Our target is a VRR-NUC domain-containing protein from Archaea, with this sequence: MIKKNGEEKSSEKSEQGKKNRKSGGIFETKVRQDLEGLGWVVSKWVNTVDFDKEGKIGKIVPAKRKYNPFSKVLTIGTGFPDFVCFKRKFEEDYEVIGLEVKSNGYLDQIEKSMCFWLLENKIFSRILIAKKSKEGKGIEYIDFKEKYNKT

And here is the 93-residue minibinder we start from: DARRRAAEIVRRWLAGELSFDDAAEEADELQDSDDPDARRFAALFLELHQVVIENFDIEEADRELREFGRSSGGRFSDADLERRLRAIEAAAQ

In silico complex, binder last:
Amino acid sequence: MIKKNGEEKSSEKSEQGKKNRKSGGIFETKVRQDLEGLGWVVSKWVNTVDFDKEGKIGKIVPAKRKYNPFSKVLTIGTGFPDFVCFKRKFEEDYEVIGLEVKSNGYLDQIEKSMCFWLLENKIFSRILIAKKSKEGKGIEYIDFKEKYNKT
Amino acid sequence: DARRRAAEIVRRWLAGELSFDDAAEEADELQDSDDPDARRFAALFLELHQVVIENFDIEEADRELREFGRSSGGRFSDADLERRLRAIEAAAQ
Repeated sequence: MIKKNGEEKSSEKSEQGKKNRKSGGIFETKVRQDLEGLGWVVSKWVNTVDFDKEGKIGKIVPAKRKYNPFSKVLTIGTGFPDFVCFKRKFEEDYEVIGLEVKSNGYLDQIEKSMCFWLLENKIFSRILIAKKSKEGKGIEYIDFKEKYNKT
Repeated sequence: DARRRAAEIVRRWLAGELSFDDAAEEADELQDSDDPDARRFAALFLELHQVVIENFDIEEADRELREFGRSSGGRFSDADLERRLRAIEAAAQ
């Protein structure tokens, strides 16, 4: 039982910091760097999709900010997807995609609904899911529509 | 029917007939179920899968979780899954 001393304080601080940076985890940073190395401009998407009570009519709204009671400041709200990415294809044409970082590659029901809405309304040309992989660079990109279109 | 499918996913996974990854894929299909109990199972199972993927060797964690399930009588309730998820999250932090 060796963890006395400052380890308890360090553990609490580490958990606090991880809660405050949950969306900015190590894997997310790796994904961002990988896409940038492939020529994408990657920017944090700070909007989300808000549905009416019937779940049928959506609109893009800013992500809500969260109040952190420990630091007493507003923090950056969580948007969906995590990133907007764009890259020049040729001449003056750009492809604009959404990217969600999800280590196991599975989206929940609300996230799936938001992705379908964003694609139907042509906000992004594609939405990719970045998951951890045992092969290659450790990242696999899954096209959302290819994965979930047939369900 | 969806509750039966959820119970069968757990049974097959604990018996070693499904890998953790294959069980997660089947659970993902249950997220579209009309049965709220099946959806709750799927959400918990996929959250567990994500925590394991982020923090552990998935094959070793899969084996340990199956051994726990066997010693618990071969079934995971939603409460067992949530308790296990929280224990793994705590151990990973």

The binder's second and third helices sit against a target loop running from S103 to D108, with target K112 and Y148 alongside. The structures are all computed, and so are the binding outcomes judged from them; nothing is measured. Substitutions are always in the binder, and each variant is compared with its parent sequence, the best design up to that point.

We begin with D32→E, R39→A and L46→R. D32 forms a salt bridge with target K112, R39 has no lasting contact, and L46 lies against target Y106 while hydrogen bonding to N104 through its backbone. Together these substitutions are predicted to weaken binding greatly. The variant cannot be placed reliably on the target. A charged arginine may suit the aromatic face of Y106 poorly, though we cannot separate it from the other changes.

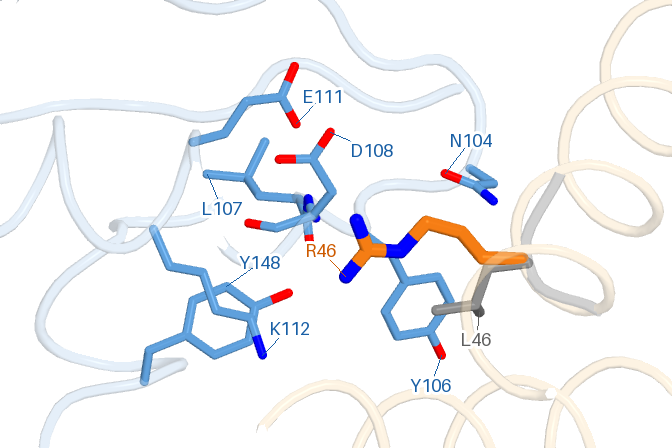
L46→R overlaid on the parent's pose near target N104, Y106 and D108, with the old side chain gray, the new one orange and target residues blue. Here and below, any dashes link polar atoms that lie close in one sampled model; only those that persist from model to model count as bonds in the text.

Now take E59→P in helix 4, where the glutamate pairs with target K134. This binder is expected to bind about as tightly as the parent sequence, which we keep. Proline only grazes K134, the binder shifts, and its E54 loses a hydrogen bond to target S103. That salt bridge appears dispensable.

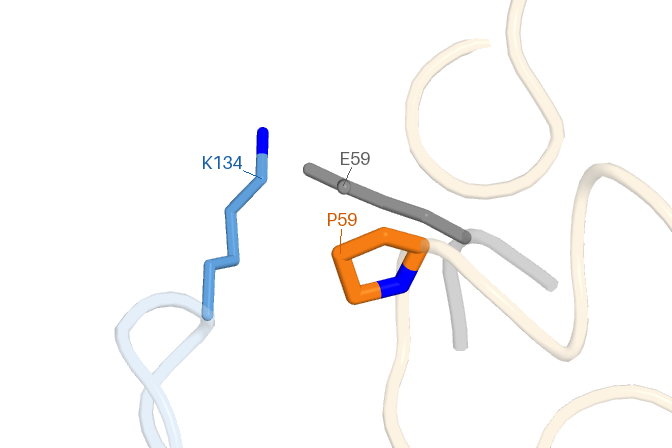
E59→P beside target K134, with the parent overlaid on the new pose.

At the same position, E59→D shortens the acid that pairs with K134. In terms of predicted binding, this is an improvement, and it becomes the parent sequence. The salt bridge survives while the pose shifts. Since proline does about as well as glutamate, the gain may come from how the shorter acid seats the binder.

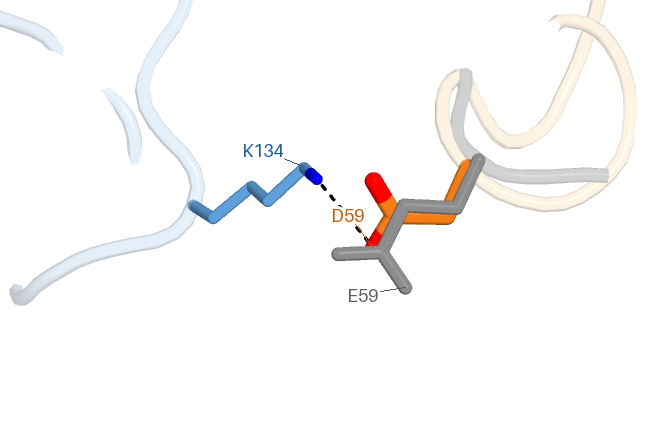
E59→D beside target K134, with the parent overlaid on the new pose.

Next come Q50→L and I53→F in helix 3. Q50 rests on target S103 and N104 and hydrogen bonds to the N104 backbone; I53 touches S103 and K132. Predicted binding goes down, so the parent stays. Leucine still touches N104 but cannot supply that hydrogen bond. Phenylalanine adds contact with N104, yet the binder moves and its L46 loses its backbone bond to that residue. Perhaps this polar loop values hydrogen bonds over hydrophobic bulk.

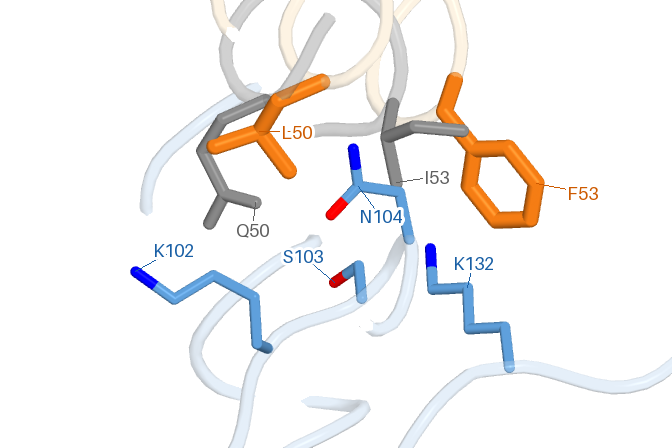
Q50→L and I53→F with target K102, S103, N104 and K132.

Over in helix 2, we have E25→A, D28→K and Q31→D. E25 hydrogen bonds to target Y106 and pairs with K147. D28 nestles against Y106 and Y148, hydrogen bonding to the latter and pairing with K112. Q31 bonds to the L107 backbone and contacts Q109. The trio is predicted to weaken binding severely, and we discard it. No credible pose emerges. Removing one acid and reversing another beside target lysines is a plausible cause.

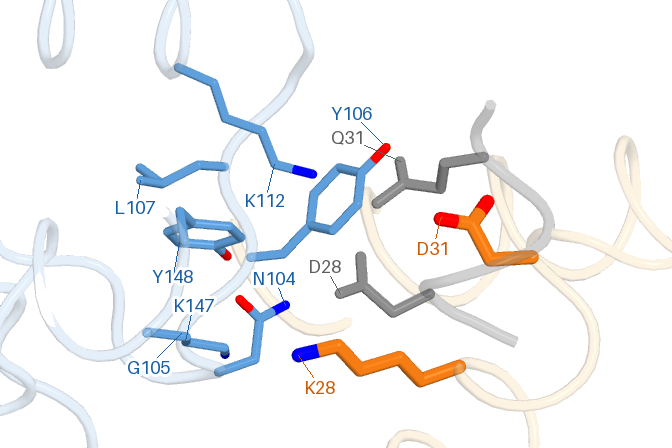
D28→K and Q31→D near target Y106, L107, K112 and Y148.

D28→E and Q31→H alter those same contacts, joined by E54→F, where the backbone hydrogen bonds to target S23. This binder is expected to bind far less tightly than its parent, and again its placement is uncertain. Position 28 keeps its charge, so charge there is not enough to rescue the variant. Side-chain reach may matter, or the new rings may fit badly.

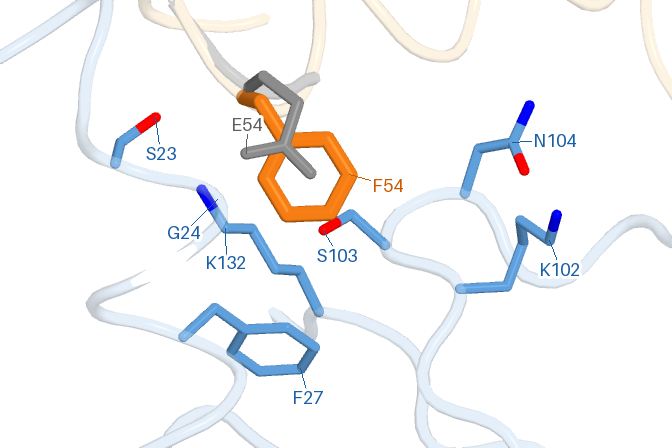
E54→F overlaid on the parent's pose near target S23, G24, F27 and S103.

Now consider Q50→N with I58→V. Q50 bonds to the target's N104 backbone, while I58 merely brushes K134. The pair is a predicted step forward, and both substitutions enter the parent sequence. N50 hydrogen bonds to the backbone of both S103 and N104, and V58 has no persistent contact. As the pose adjusts, binder D21 takes over the K134 salt bridge from D59. The shorter amide probably fits the loop well, although it is never tested alone.

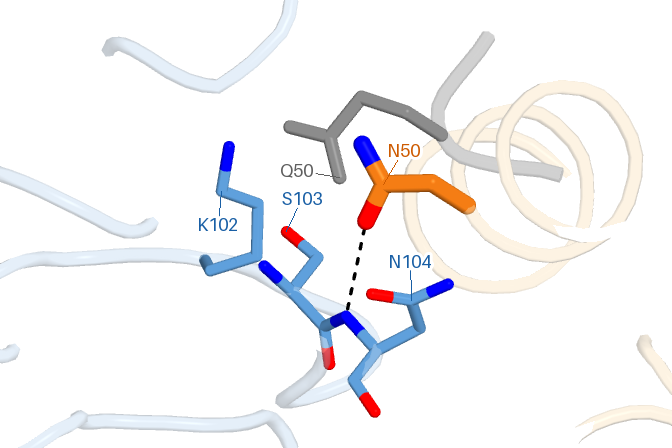
Q50→N with target K102, S103 and N104.

We turn to A24→E, F56→Y and E60→P. A24 sits against target Y106, the loop residue F56 against I2, K3 and K4, and E60 against K3. Computed binding falls steeply, with no dependable pose, and we keep the parent. Glutamate may crowd Y106, or proline may disturb helix 4.

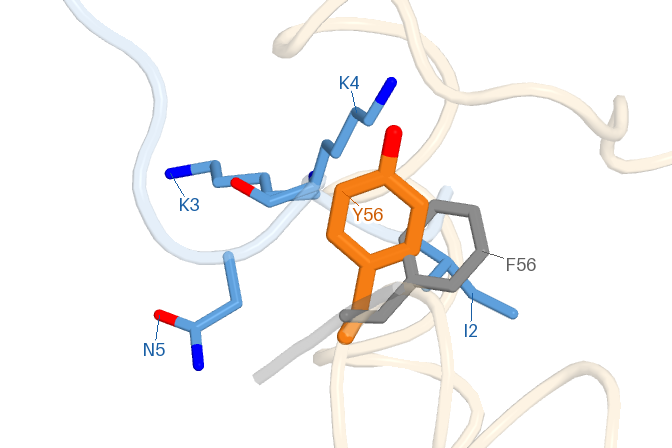
F56→Y overlaid on the parent's pose beside target I2, K3, K4 and N5.

A92→Y lies in helix 5, where the alanine's backbone hydrogen bonds to target K4. It is predicted to weaken binding and is not kept. The tyrosine finds target N20 instead, and the binder shifts, separating its D21 from K134 and its I53 from K132. The new contact seems to cost more than it supplies.

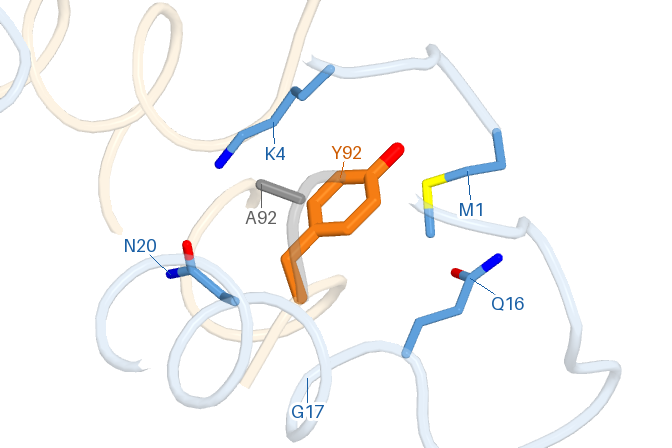
A92→Y near target K4, Q16, G17 and N20.

A7→S and E67→A, in helices 1 and 4, replace residues with no regular target contact. This binder should bind about as tightly as its parent, according to the prediction, so the parent stands. Neither new residue engages the target either, which likely explains the indifference.

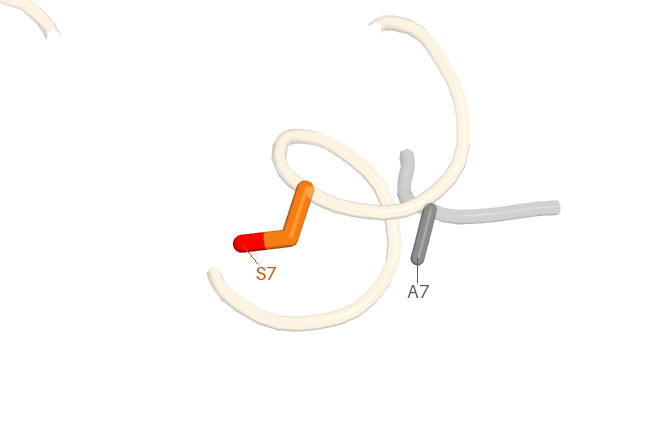
A7→S, with no target residue near enough to draw.

Then we have D32→Y and E64→A. In this parent, D32 hydrogen bonds to target Q109, and E64 lies against M1 and I2, bonding to their backbone. In terms of predicted binding, this is a large step backward, and we leave it behind. Y32 touches target T151, A64 loses hold, and the binder's D21 parts from K134. Giving up polar contacts at separate edges of the interface probably accounts for the loss.

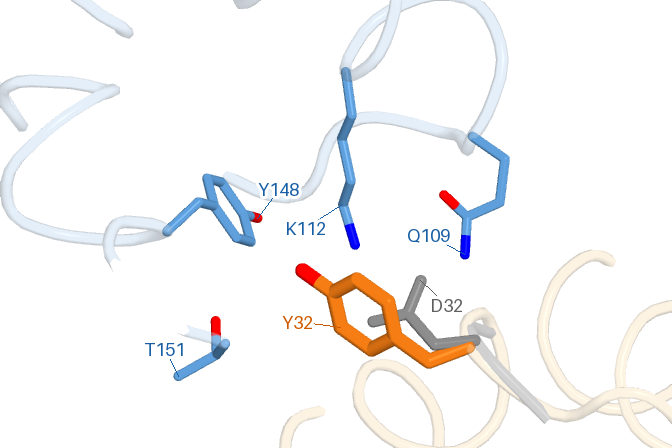
D32→Y among target Q109, K112, Y148 and T151.

D28→W and N50→D change the acid held among target Y106, K112 and Y148, and the amide bonded to the S103–N104 backbone. Predicted binding drops sharply, and the parent stays. There is no trustworthy pose to inspect. Still, tryptophan cannot form a salt bridge, and aspartate cannot donate hydrogen bonds as asparagine does, so either could be responsible.

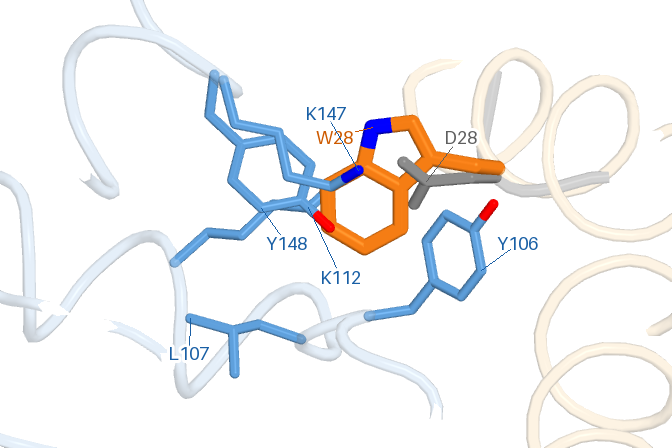
D28→W overlaid on the parent's pose near target Y106, K112, K147 and Y148.

Next, A24→M enlarges the residue against target Y106, while Q93→T changes the binder's C-terminus, which lightly touches E15, Q16 and K19. The pair is predicted to weaken binding greatly and is dropped. M24 still meets Y106 and T93 skims R21, but the pose changes. Binder L46 and H49 gain contacts with D108 and Y106, respectively, while the L46–N104 and N50–S103 hydrogen bonds and the D21–K134 bridge disappear. Methionine may be pushing the binder out of register with the loop.

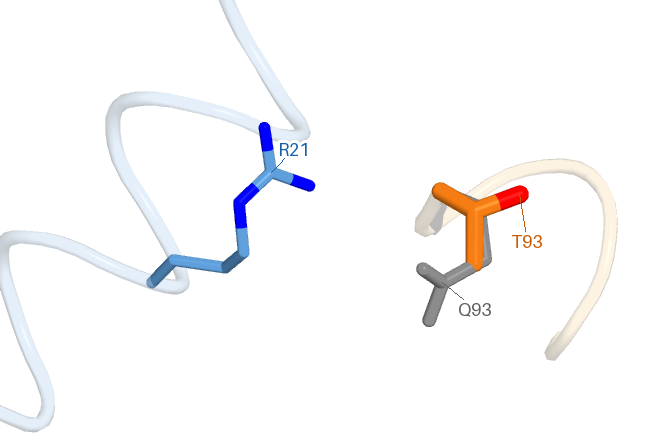
Q93→T near target R21, with the parent overlaid on the new pose.

Q93→I changes that lightly touching terminal residue by itself. This binder is expected to bind less tightly, so we retain glutamine. Isoleucine makes no sustained contact, and so small a change in contacts does not really explain the loss. It does warn us against blaming methionine alone for the previous result.

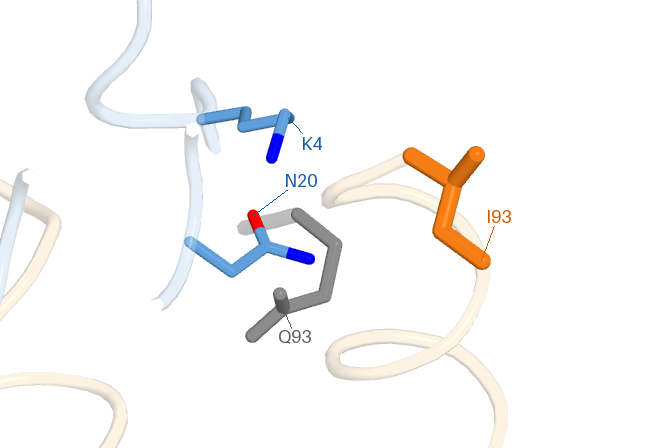
Q93→I near target K4 and N20, with the parent overlaid on the new pose.

Back in helix 3, take A43→K, I53→V and N55→Y. A43 has no stable contact, I53 touches target S103, N104 and K132, and N55 hydrogen bonds to S23 and, backbone to backbone, to N5. The combination is a predicted improvement, and we carry it forward. K43 just reaches target D108, V53 keeps the isoleucine's contacts and adds a backbone hydrogen bond to K132, and Y55 lies across N20, R21 and G24. In the shifted pose, binder D32 regains its K112 bridge, while D21 leaves K134 and Q31 no longer rests on Q109. Valine may permit a closer approach as tyrosine covers the target helix, but the credit is shared.

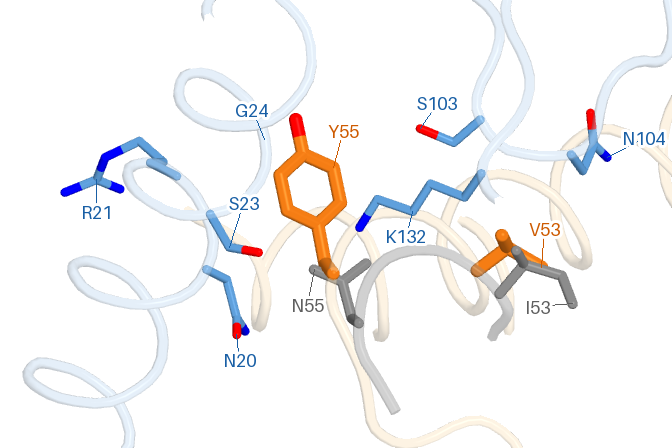
I53→V and N55→Y with target N20, R21, G24, S103, N104 and K132.

That variant is our best overall, carrying A43→K, Q50→N, I53→V, N55→Y, I58→V and E59→D. Its modelled interface is confident, and it is predicted to bind far better than the starting design.

Here is its sequence: DARRRAAEIVRRWLAGELSFDDAAEEADELQDSDDPDARRFAKLFLELHNVVVEYFDVDEADRELREFGRSSGGRFSDADLERRLRAIEAAAQ

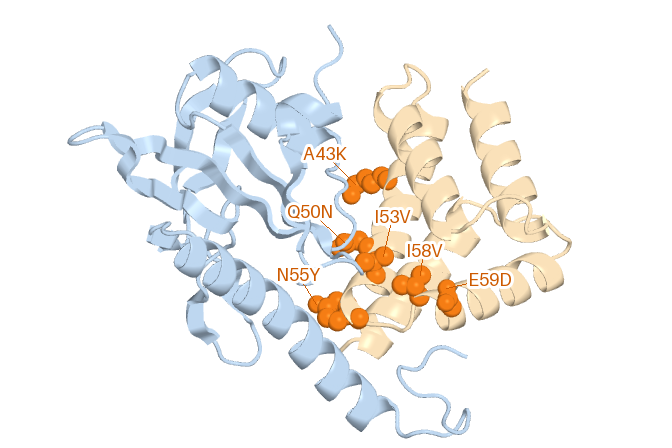
The whole final complex, with the target pale blue, the binder pale orange and side chains that differ from the start shown as orange spheres.

So what does this target want? Remembering that most substitutions came in groups, the predictions favor a close, hydrogen-bonded fit around its S103–D108 loop. On binder helix 2, that means a small A24 and a hydrogen-bonding E25 at target Y106, the short acid D28 at K112 and Y148, the amide Q31 at the L107 backbone, and another acid, D32, near K112. On helix 3, they favor hydrophobic L46 against Y106, polar H49 and N50 along S103 and N104, compact V53 beside K132, and aromatic Y55 on the target helix around R21. Farther out, they favor aspartate at 59 and keeping E64 against the target's N-terminus.

They argue against bulk at binder positions 24, 53 and 92, replacing the acids at 28 and 32, putting leucine or an acid at 50, and changing the terminal glutamine. Above all, they disfavor new contacts that come at the expense of hydrogen bonds to the target loop.